Notes on a designed minibinder for dephospho-CoA kinase

The target is dephospho-CoA kinase from Bacteroidia, the enzyme that catalyses the last step of coenzyme A synthesis; the chain used may be one domain of it.

Target sequence: MYKVGLTGGIGSGKSSVAKIFRSLGLPVYDTDKEAKVLIEKHPKIRTCYKSLFGDDIYTEMGLNRAKVAKIVFNDSFKLKELEKVVHPIVFKHFVDWCSLQNSSIVIKENAILFESGGAAFLDDIITISAPLELRVERVMKRDGVSAGDVMARVNKQWSDDKKIALSKYVIYADDTVLVTPQVIALVDELKAEAPKYK

The site lies mostly on helices. Its greasy part is formed by the target's Phe91, Val95, Phe114, Ala119, Ala120, Phe121 and Leu166, with Trp158 in a nearby loop. Charged residues sit around it: Lys3, Lys84, Lys92, Asp123 and Lys162.

The binder is a 77-residue minibinder.

Starting design: LDEQFSHLSEEELNILRKFLRIGKRYAEYREDGDLDSAEIAKPYFDSAYDFLRPFFENQDPDVVDYIDFIYDAFTRR

Predicted structure:
Amino acid sequence: MYKVGLTGGIGSGKSSVAKIFRSLGLPVYDTDKEAKVLIEKHPKIRTCYKSLFGDDIYTEMGLNRAKVAKIVFNDSFKLKELEKVVHPIVFKHFVDWCSLQNSSIVIKENAILFESGGAAFLDDIITISAPLELRVERVMKRDGVSAGDVMARVNKQWSDDKKIALSKYVIYADDTVLVTPQVIALVDELKAEAPKYK
Amino acid sequence: LDEQFSHLSEEELNILRKFLRIGKRYAEYREDGDLDSAEIAKPYFDSAYDFLRPFFENQDPDVVDYIDFIYDAFTRR
């Protein structure tokens, strides 16, 4: 099975590209969505969150995400302890999900694929590239936040240049080039590459 | 690797092979004096180590010791 990562910086258009891959028949694992589900339900993860943040961190409405975010913003130790428990469980869940797919190609979508270290354990990576100014504008419109707020998140991510240098494939989402034709052509390349992977 | 860790699944062995390959690529860039490639490869190897180590930490101390040995060997200089 050819396991291909899909990533891009904030505001690059990753979710739109993932939808195109799905419409072309490729299974896409949404890491952010699946991680949220596991954090709410997985016994080991729940035990870890309660140990670090108190038993009341889980409410009837689910995890108090705002309280967690506030605490780990100033506590890198607690963030690392969470990641030590969460990342292996999410990775195993991805592996199990792959075994259920009737495709020789699967896409793993993750906004922090390089930053988390998960990119190293996929076969090849697709990076979506878009100009920084355009990405900032898109996020400001989408989320109703300031440019400074967006740049704070941009500055915590790896640069596009670094991601591109470590990626086999690049999709350009700069509003001057159509994305869908690039994804269609890329699917043909993925299908040609897939027989090398069992 | 296959003989040393024959109890691991083929998938787990492939994960270790990928880790070894990434570390070796970084070490080769350093030895060859390709500082630009090494600057890109170093954080990639570091993040791979940080991701991989917890995966085995609760399962297999011999695999963790191997991962730590490989990381130290390829980053020492």

Two binder helices made the contacts. On the first, Glu11 formed a salt bridge with the target's Lys3, Ile15 packed on Phe91 and Phe121, Lys18 paired with Asp123, and Ile22 met Ala120. On the second, Tyr44 covered Phe114, Ala119, Ala120, Trp158 and Leu166, while Ala48, Phe51 and Leu52 gathered around Phe121 and Phe55 lay on Pro88 and Phe91. Structures and binding changes alike came from a structure prediction model, not from the lab. Each step below was compared with the reference, the best design so far.

The first step made the replacements p.Tyr44Glu/p.Ala48Ile/p.Leu52Lys in the second helix. The variant ranked far lower than the starting design, which stayed the reference. All three old side chains had packed on the target, Tyr44 most broadly; the model could not place the new ones with confidence. Putting two charged side chains against a greasy surface probably hurt, though the three effects cannot be separated.

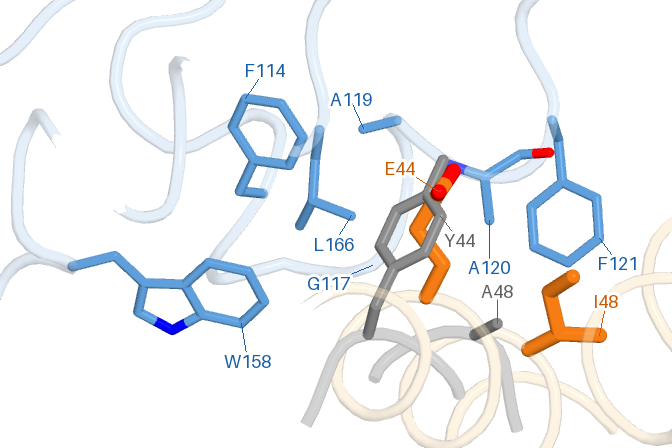
Close-up of p.Tyr44Glu and p.Ala48Ile laid onto the earlier design's pose, with the old side chains gray, the new ones orange and target residues including Phe114, Phe121, Trp158 and Leu166 blue. Dashes in these pictures mark polar contacts in a single prediction; only those that persist from model to model count as bonds in the text.

The second step combined p.Tyr44His/p.Ser47Ala/p.Leu52Ile. It ranked better and became the new reference. His44 kept the contacts with the target's Phe114, Ala119, Ala120 and Leu166 but gave up Trp158. Residue 47 still only grazed the surface, and Ile52 stayed on Phe121. Because Glu11 also lost its salt bridge with Lys3, and Lys18 a hydrogen bond to the backbone of Phe121, the contacts do not explain the gain.

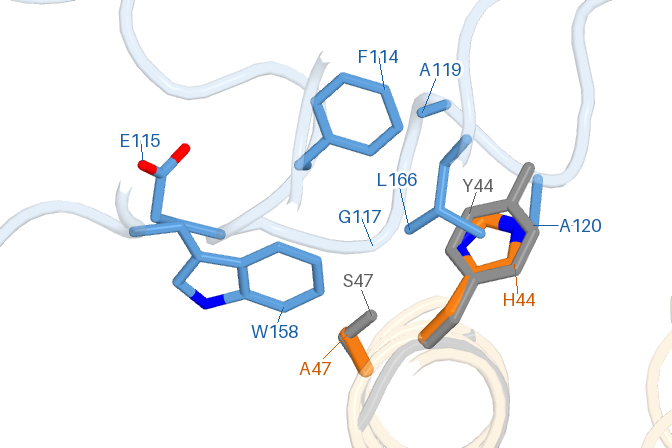
Close-up of p.Tyr44His and p.Ser47Ala near the target's Phe114, Glu115, Ala119, Ala120, Trp158 and Leu166.

The third step tested p.Asn58Asp, near the end of the second helix. Predicted binding was essentially unchanged, and the reference was kept. Asn58 had made no lasting contact, whereas Asp58 formed a salt bridge with the target's Lys44. A lone charge pair at the rim may add little if water already satisfies both partners.

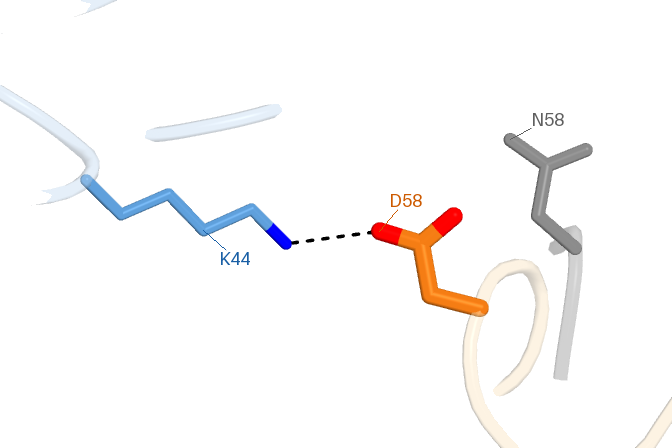
Close-up of p.Asn58Asp with the target's Lys44.

Next came p.Phe19Tyr/p.Ala48Gly/p.Phe55His, spread over both helices. This set was computed to be strongly unfavorable, so it was dropped. In the reference, Phe19 touched the target's Phe121 lightly, Ala48 packed on the same residue, and Phe55 lay on Pro88 and Phe91. The variant's pose was too uncertain to read. Less greasy surface is a plausible cause, but this step could not say at which position.

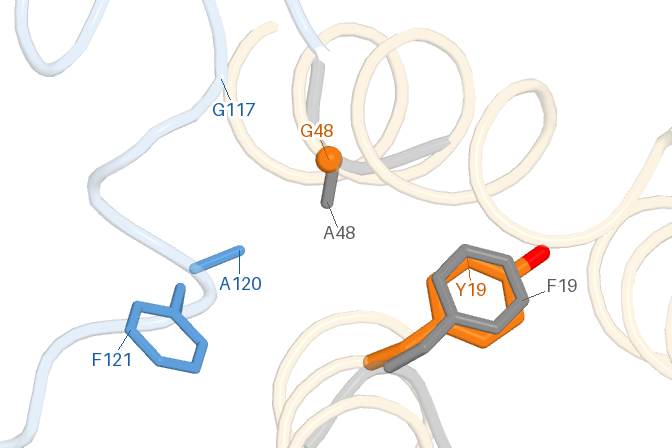
Close-up of p.Phe19Tyr and p.Ala48Gly near the target's Gly117, Ala120 and Phe121.

The fifth step took p.Phe55His alone. It ranked about level with the reference, which was retained. His55 still packed on the target's Phe91 but let go of Pro88. Histidine is also a flat aromatic ring, which may be why the swap was tolerated. The large loss in the previous step therefore probably needed one or both of its other replacements.

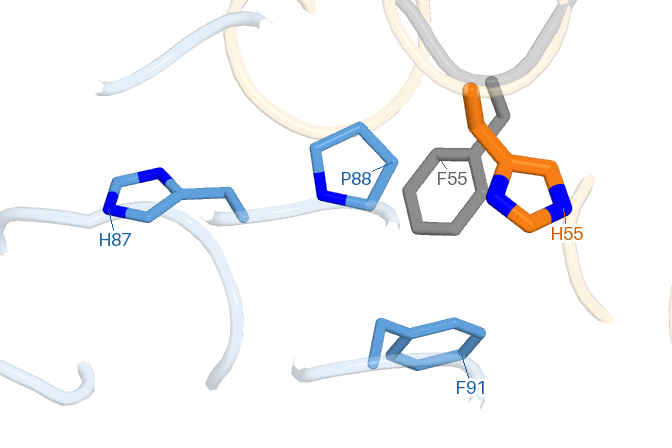
Close-up of p.Phe55His with the target's His87, Pro88 and Phe91.

Then p.Ala48Tyr was tried by itself. It was predicted to diminish binding greatly, and the reference stood. Ala48 packs on the target's Phe121 in the middle of the second helix; with tyrosine there, no trustworthy placement emerged. The likely reason is size: a bulky ring where a methyl group had fitted.

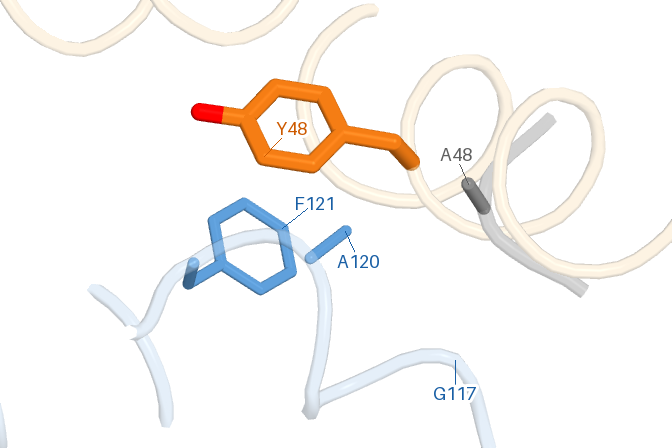
Close-up of p.Ala48Tyr near the target's Gly117, Ala120 and Phe121.

The seventh step paired p.Lys18Leu/p.His44Glu. It ranked far worse and was not carried forward. Lys18 had both packed on the target's Phe121 and formed a salt bridge with Asp123, while His44 had covered Phe114, Ala119, Ala120 and Leu166. The model settled on no reliable pose. Leucine cannot pair with Asp123, and glutamate brings a charge to a greasy patch, so either could have contributed.

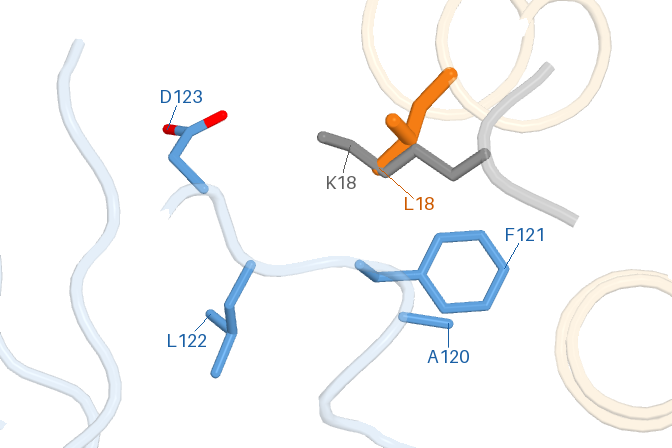
Close-up of p.Lys18Leu near the target's Ala120, Phe121, Leu122 and Asp123.

After that came p.Ala48Glu/p.Asp50Asn/p.Ile52Val. Affinity was expected to fall sharply, and the reference did not change. Ala48 and Ile52 had packed on the target's Phe121, and Asp50 had lightly touched Lys80; none of the replacements was placed confidently. A charged glutamate facing Phe121 is the most obvious suspect, though the step did not isolate it.

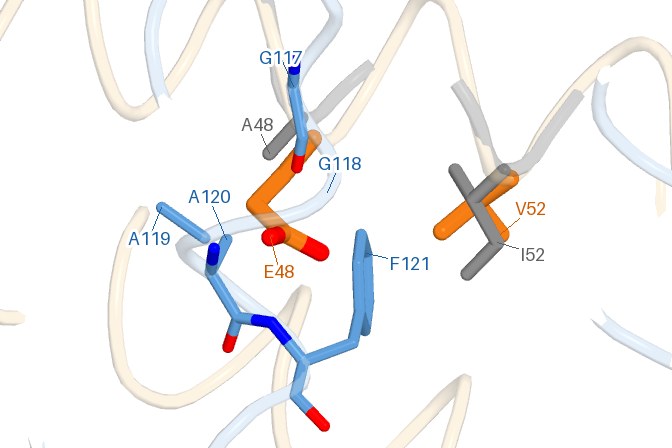
Close-up of p.Ala48Glu and p.Ile52Val laid onto the earlier design's pose, near the target's Gly117, Gly118, Ala119, Ala120 and Phe121.

The ninth step changed a single residue of the first helix, p.Ile15Met. It ranked far better and became the reference. Met15 packed on the same two target residues as Ile15 had, Phe91 and Phe121, and the salt bridge between Glu11 and the target's Lys3 returned. Methionine's longer, more flexible side chain may settle better between two aromatic rings.

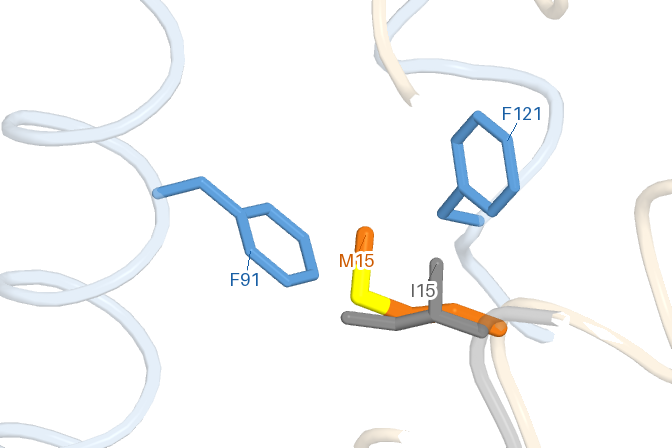
Close-up of p.Ile15Met with the target's Phe91 and Phe121.

The next set was p.Met15Thr/p.Lys18Met/p.Ala47Gly. It was computed to be far less favorable, leaving the reference in place. Thr15 held the target's Phe121 but lost Phe91. Met18 gained Leu122 but gave up the salt bridge with Asp123, and Gly47 grazed fewer residues than Ala47. Shorter reach at 15 and a missing charge at 18 both fit the drop, whose shares remain unknown.

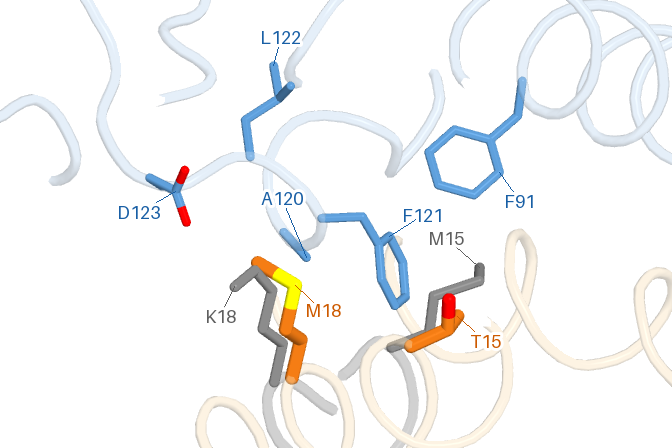
Close-up of p.Met15Thr and p.Lys18Met near the target's Phe91, Ala120, Phe121, Leu122 and Asp123.

The eleventh step joined p.Met15Val/p.Ala47Met. It ranked far lower, and the reference was kept. Met15 had spanned the target's Phe91 and Phe121, while Ala47 had skimmed Phe114 to Gly117. Neither new side chain had a dependable position. Valine is shorter than methionine and may not fill the same space, but the larger residue at 47 could equally be at fault.

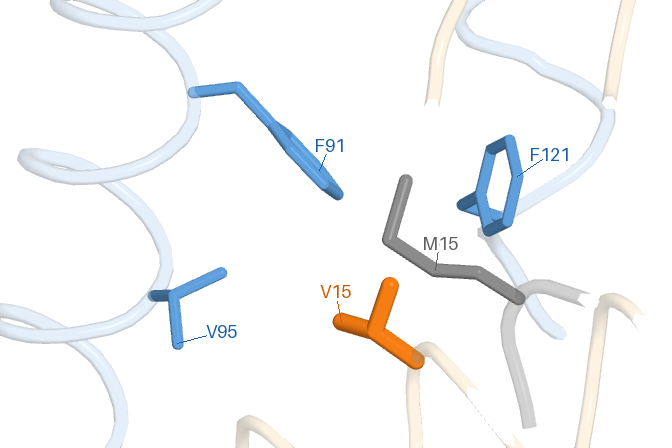
Close-up of p.Met15Val near the target's Phe91, Val95 and Phe121.

Then p.Glu11Asp was tested alone. It made no real difference to predicted binding, so the reference remained. Asp11 still packed on the target's Val95 but no longer formed the salt bridge with Lys3. The charge is the same and the side chain shorter, which may explain the lost pairing; evidently that pairing counted for little in the prediction.

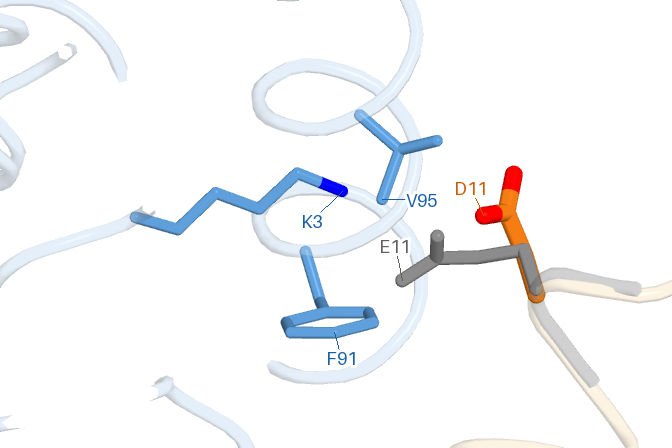
Close-up of p.Glu11Asp with the target's Lys3, Phe91 and Val95.

The thirteenth step brought together p.Glu10Asp/p.His44Trp/p.Ile52Val. The set was predicted to diminish binding strongly and was set aside. Yet Trp44 kept all of His44's contacts and added the target's Trp158, which Ala47 also reached. Val52 stayed on Phe121, and residue 10 had no steady contact before or after. The contacts do not account for the loss; crowding by the large tryptophan is only a possibility.

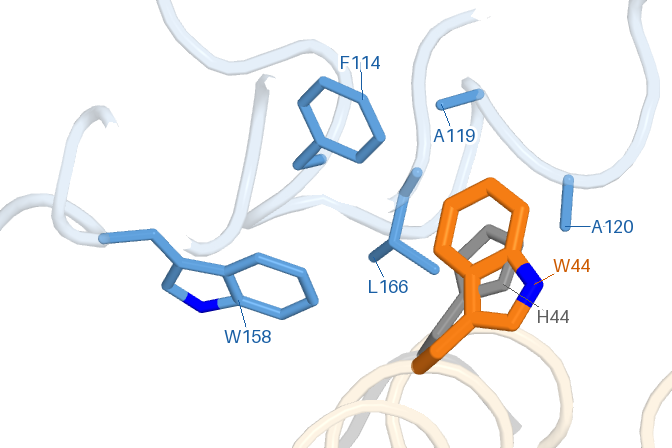
Close-up of p.His44Trp with the target's Phe114, Ala119, Ala120, Trp158 and Leu166.

Next, p.Glu10Arg/p.Phe51Trp were made together. The pair ranked far worse, and the reference held. Trp51 kept the target's His87, Phe91, Gly117, Gly118 and Phe121, and added Ser116 along with hydrogen bonds to the backbone of Ser116 and Gly117. Elsewhere, however, Glu11 came off Val95, Phe19 off Phe121 and Ile22 off Ala120. The bulkier ring may have disturbed the first helix's fit, though Arg10 changed too.

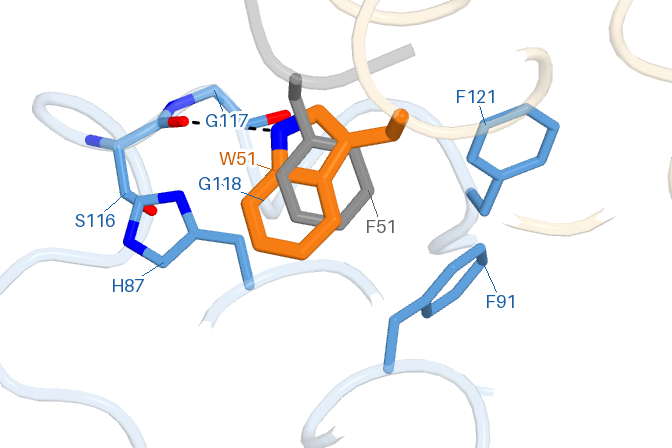
Close-up of p.Phe51Trp with the target's His87, Phe91, Ser116, Gly117, Gly118 and Phe121.

The fifteenth step combined p.Glu10Asp/p.Ile22Val in the first helix. It ranked better and was carried forward as the reference. Residue 10 again had no steady contact, and Val22 packed on the target's Ala120 just as Ile22 had. A slightly smaller side chain may suit that small neighbor, but the contact list shows no clear cause.

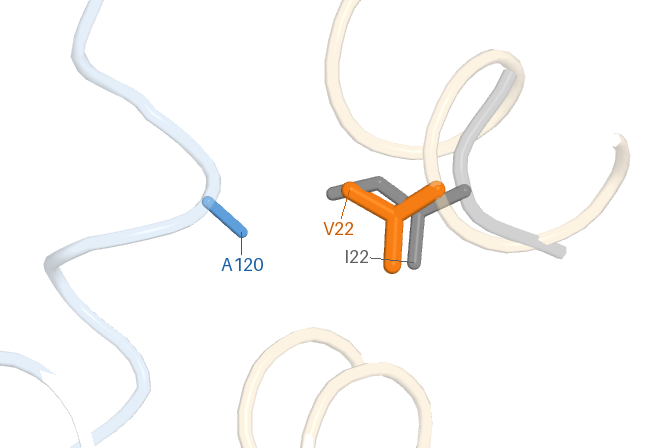
Close-up of p.Ile22Val with the target's Ala120.

Then came p.Lys18Asp/p.Ile40Leu, one on each helix. The double change was expected to reduce affinity, and the reference stayed. Leu40 kept the target's Ala165 and Leu166 and added Lys162, and Arg21 gained a hydrogen bond to the backbone of Ala120. Asp18, though, lost the salt bridge with Asp123. Two negative charges close together would repel, which probably outweighed the gains.

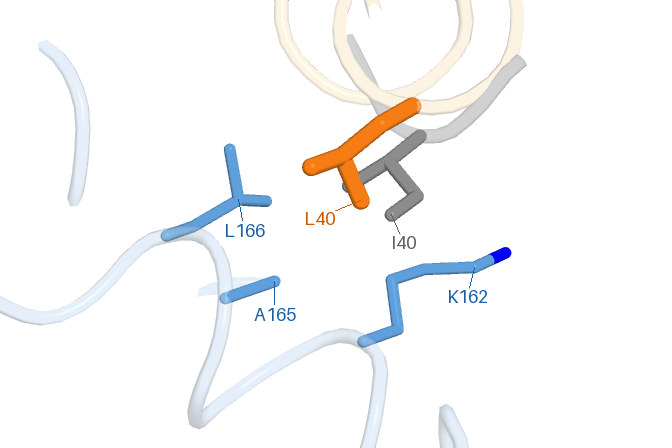
Close-up of p.Ile40Leu with the target's Lys162, Ala165 and Leu166.

The last step returned to p.Glu11Asp, now in the newer reference. Again it ranked about equal, and nothing was carried forward. As before, the salt bridge with the target's Lys3 disappeared while packing on Val95 remained. Seeing this in two backgrounds strengthens the inference that the bridge adds little here.

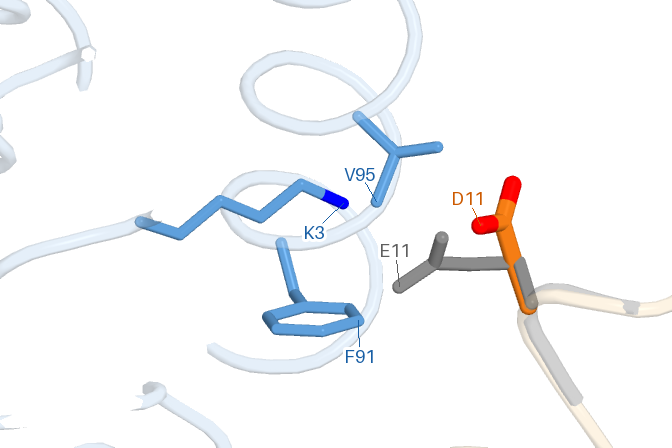
Close-up of p.Glu11Asp in the later reference, with the target's Lys3, Phe91 and Val95.

The best design was therefore the one from the fifteenth step, carrying p.Glu10Asp/p.Ile15Met/p.Ile22Val/p.Tyr44His/p.Ser47Ala/p.Leu52Ile. It ranked far better than the starting design, with a confidently predicted interface.

Final design: LDEQFSHLSDEELNMLRKFLRVGKRYAEYREDGDLDSAEIAKPHFDAAYDFIRPFFENQDPDVVDYIDFIYDAFTRR

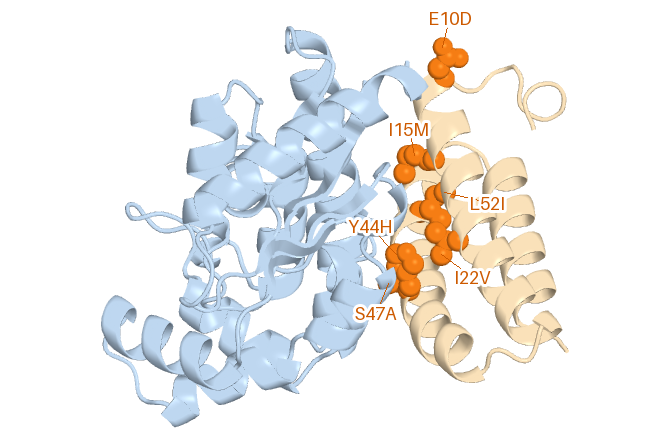
The whole final complex, with the target pale blue, the binder pale orange and the side chains that differ from the start shown as orange spheres.

What does this target want from a binder? The predictions favor a greasy, closely fitted core around the target's Phe91 and Phe121. Position 15 carries the clearest lesson: methionine beat isoleucine on its own, and the shorter threonine and valine appeared only in sets that ranked far worse. Position 48 favors alanine. Tyrosine failed there alone, and isoleucine, glycine and glutamate each belonged to poor combinations. Phenylalanine at 51 is the safer choice over tryptophan, although that test included a second change.

At position 44, histidine came in with a favorable set, while glutamate and tryptophan came only with unfavorable ones; a negative charge against that greasy patch is best avoided. At 18, the predictions favor a lysine facing the target's Asp123, since leucine, methionine and aspartate all arrived in lower-ranked sets. Isoleucine at 52 and valine at 22 belong to the best design, but neither was tested alone. Some positions are forgiving: 11 accepts glutamate or aspartate, 55 phenylalanine or histidine, and 58 asparagine or aspartate. Finally, more contacts did not reliably mean a better rank, so an added contact is worth having only if the rest of the interface keeps its fit.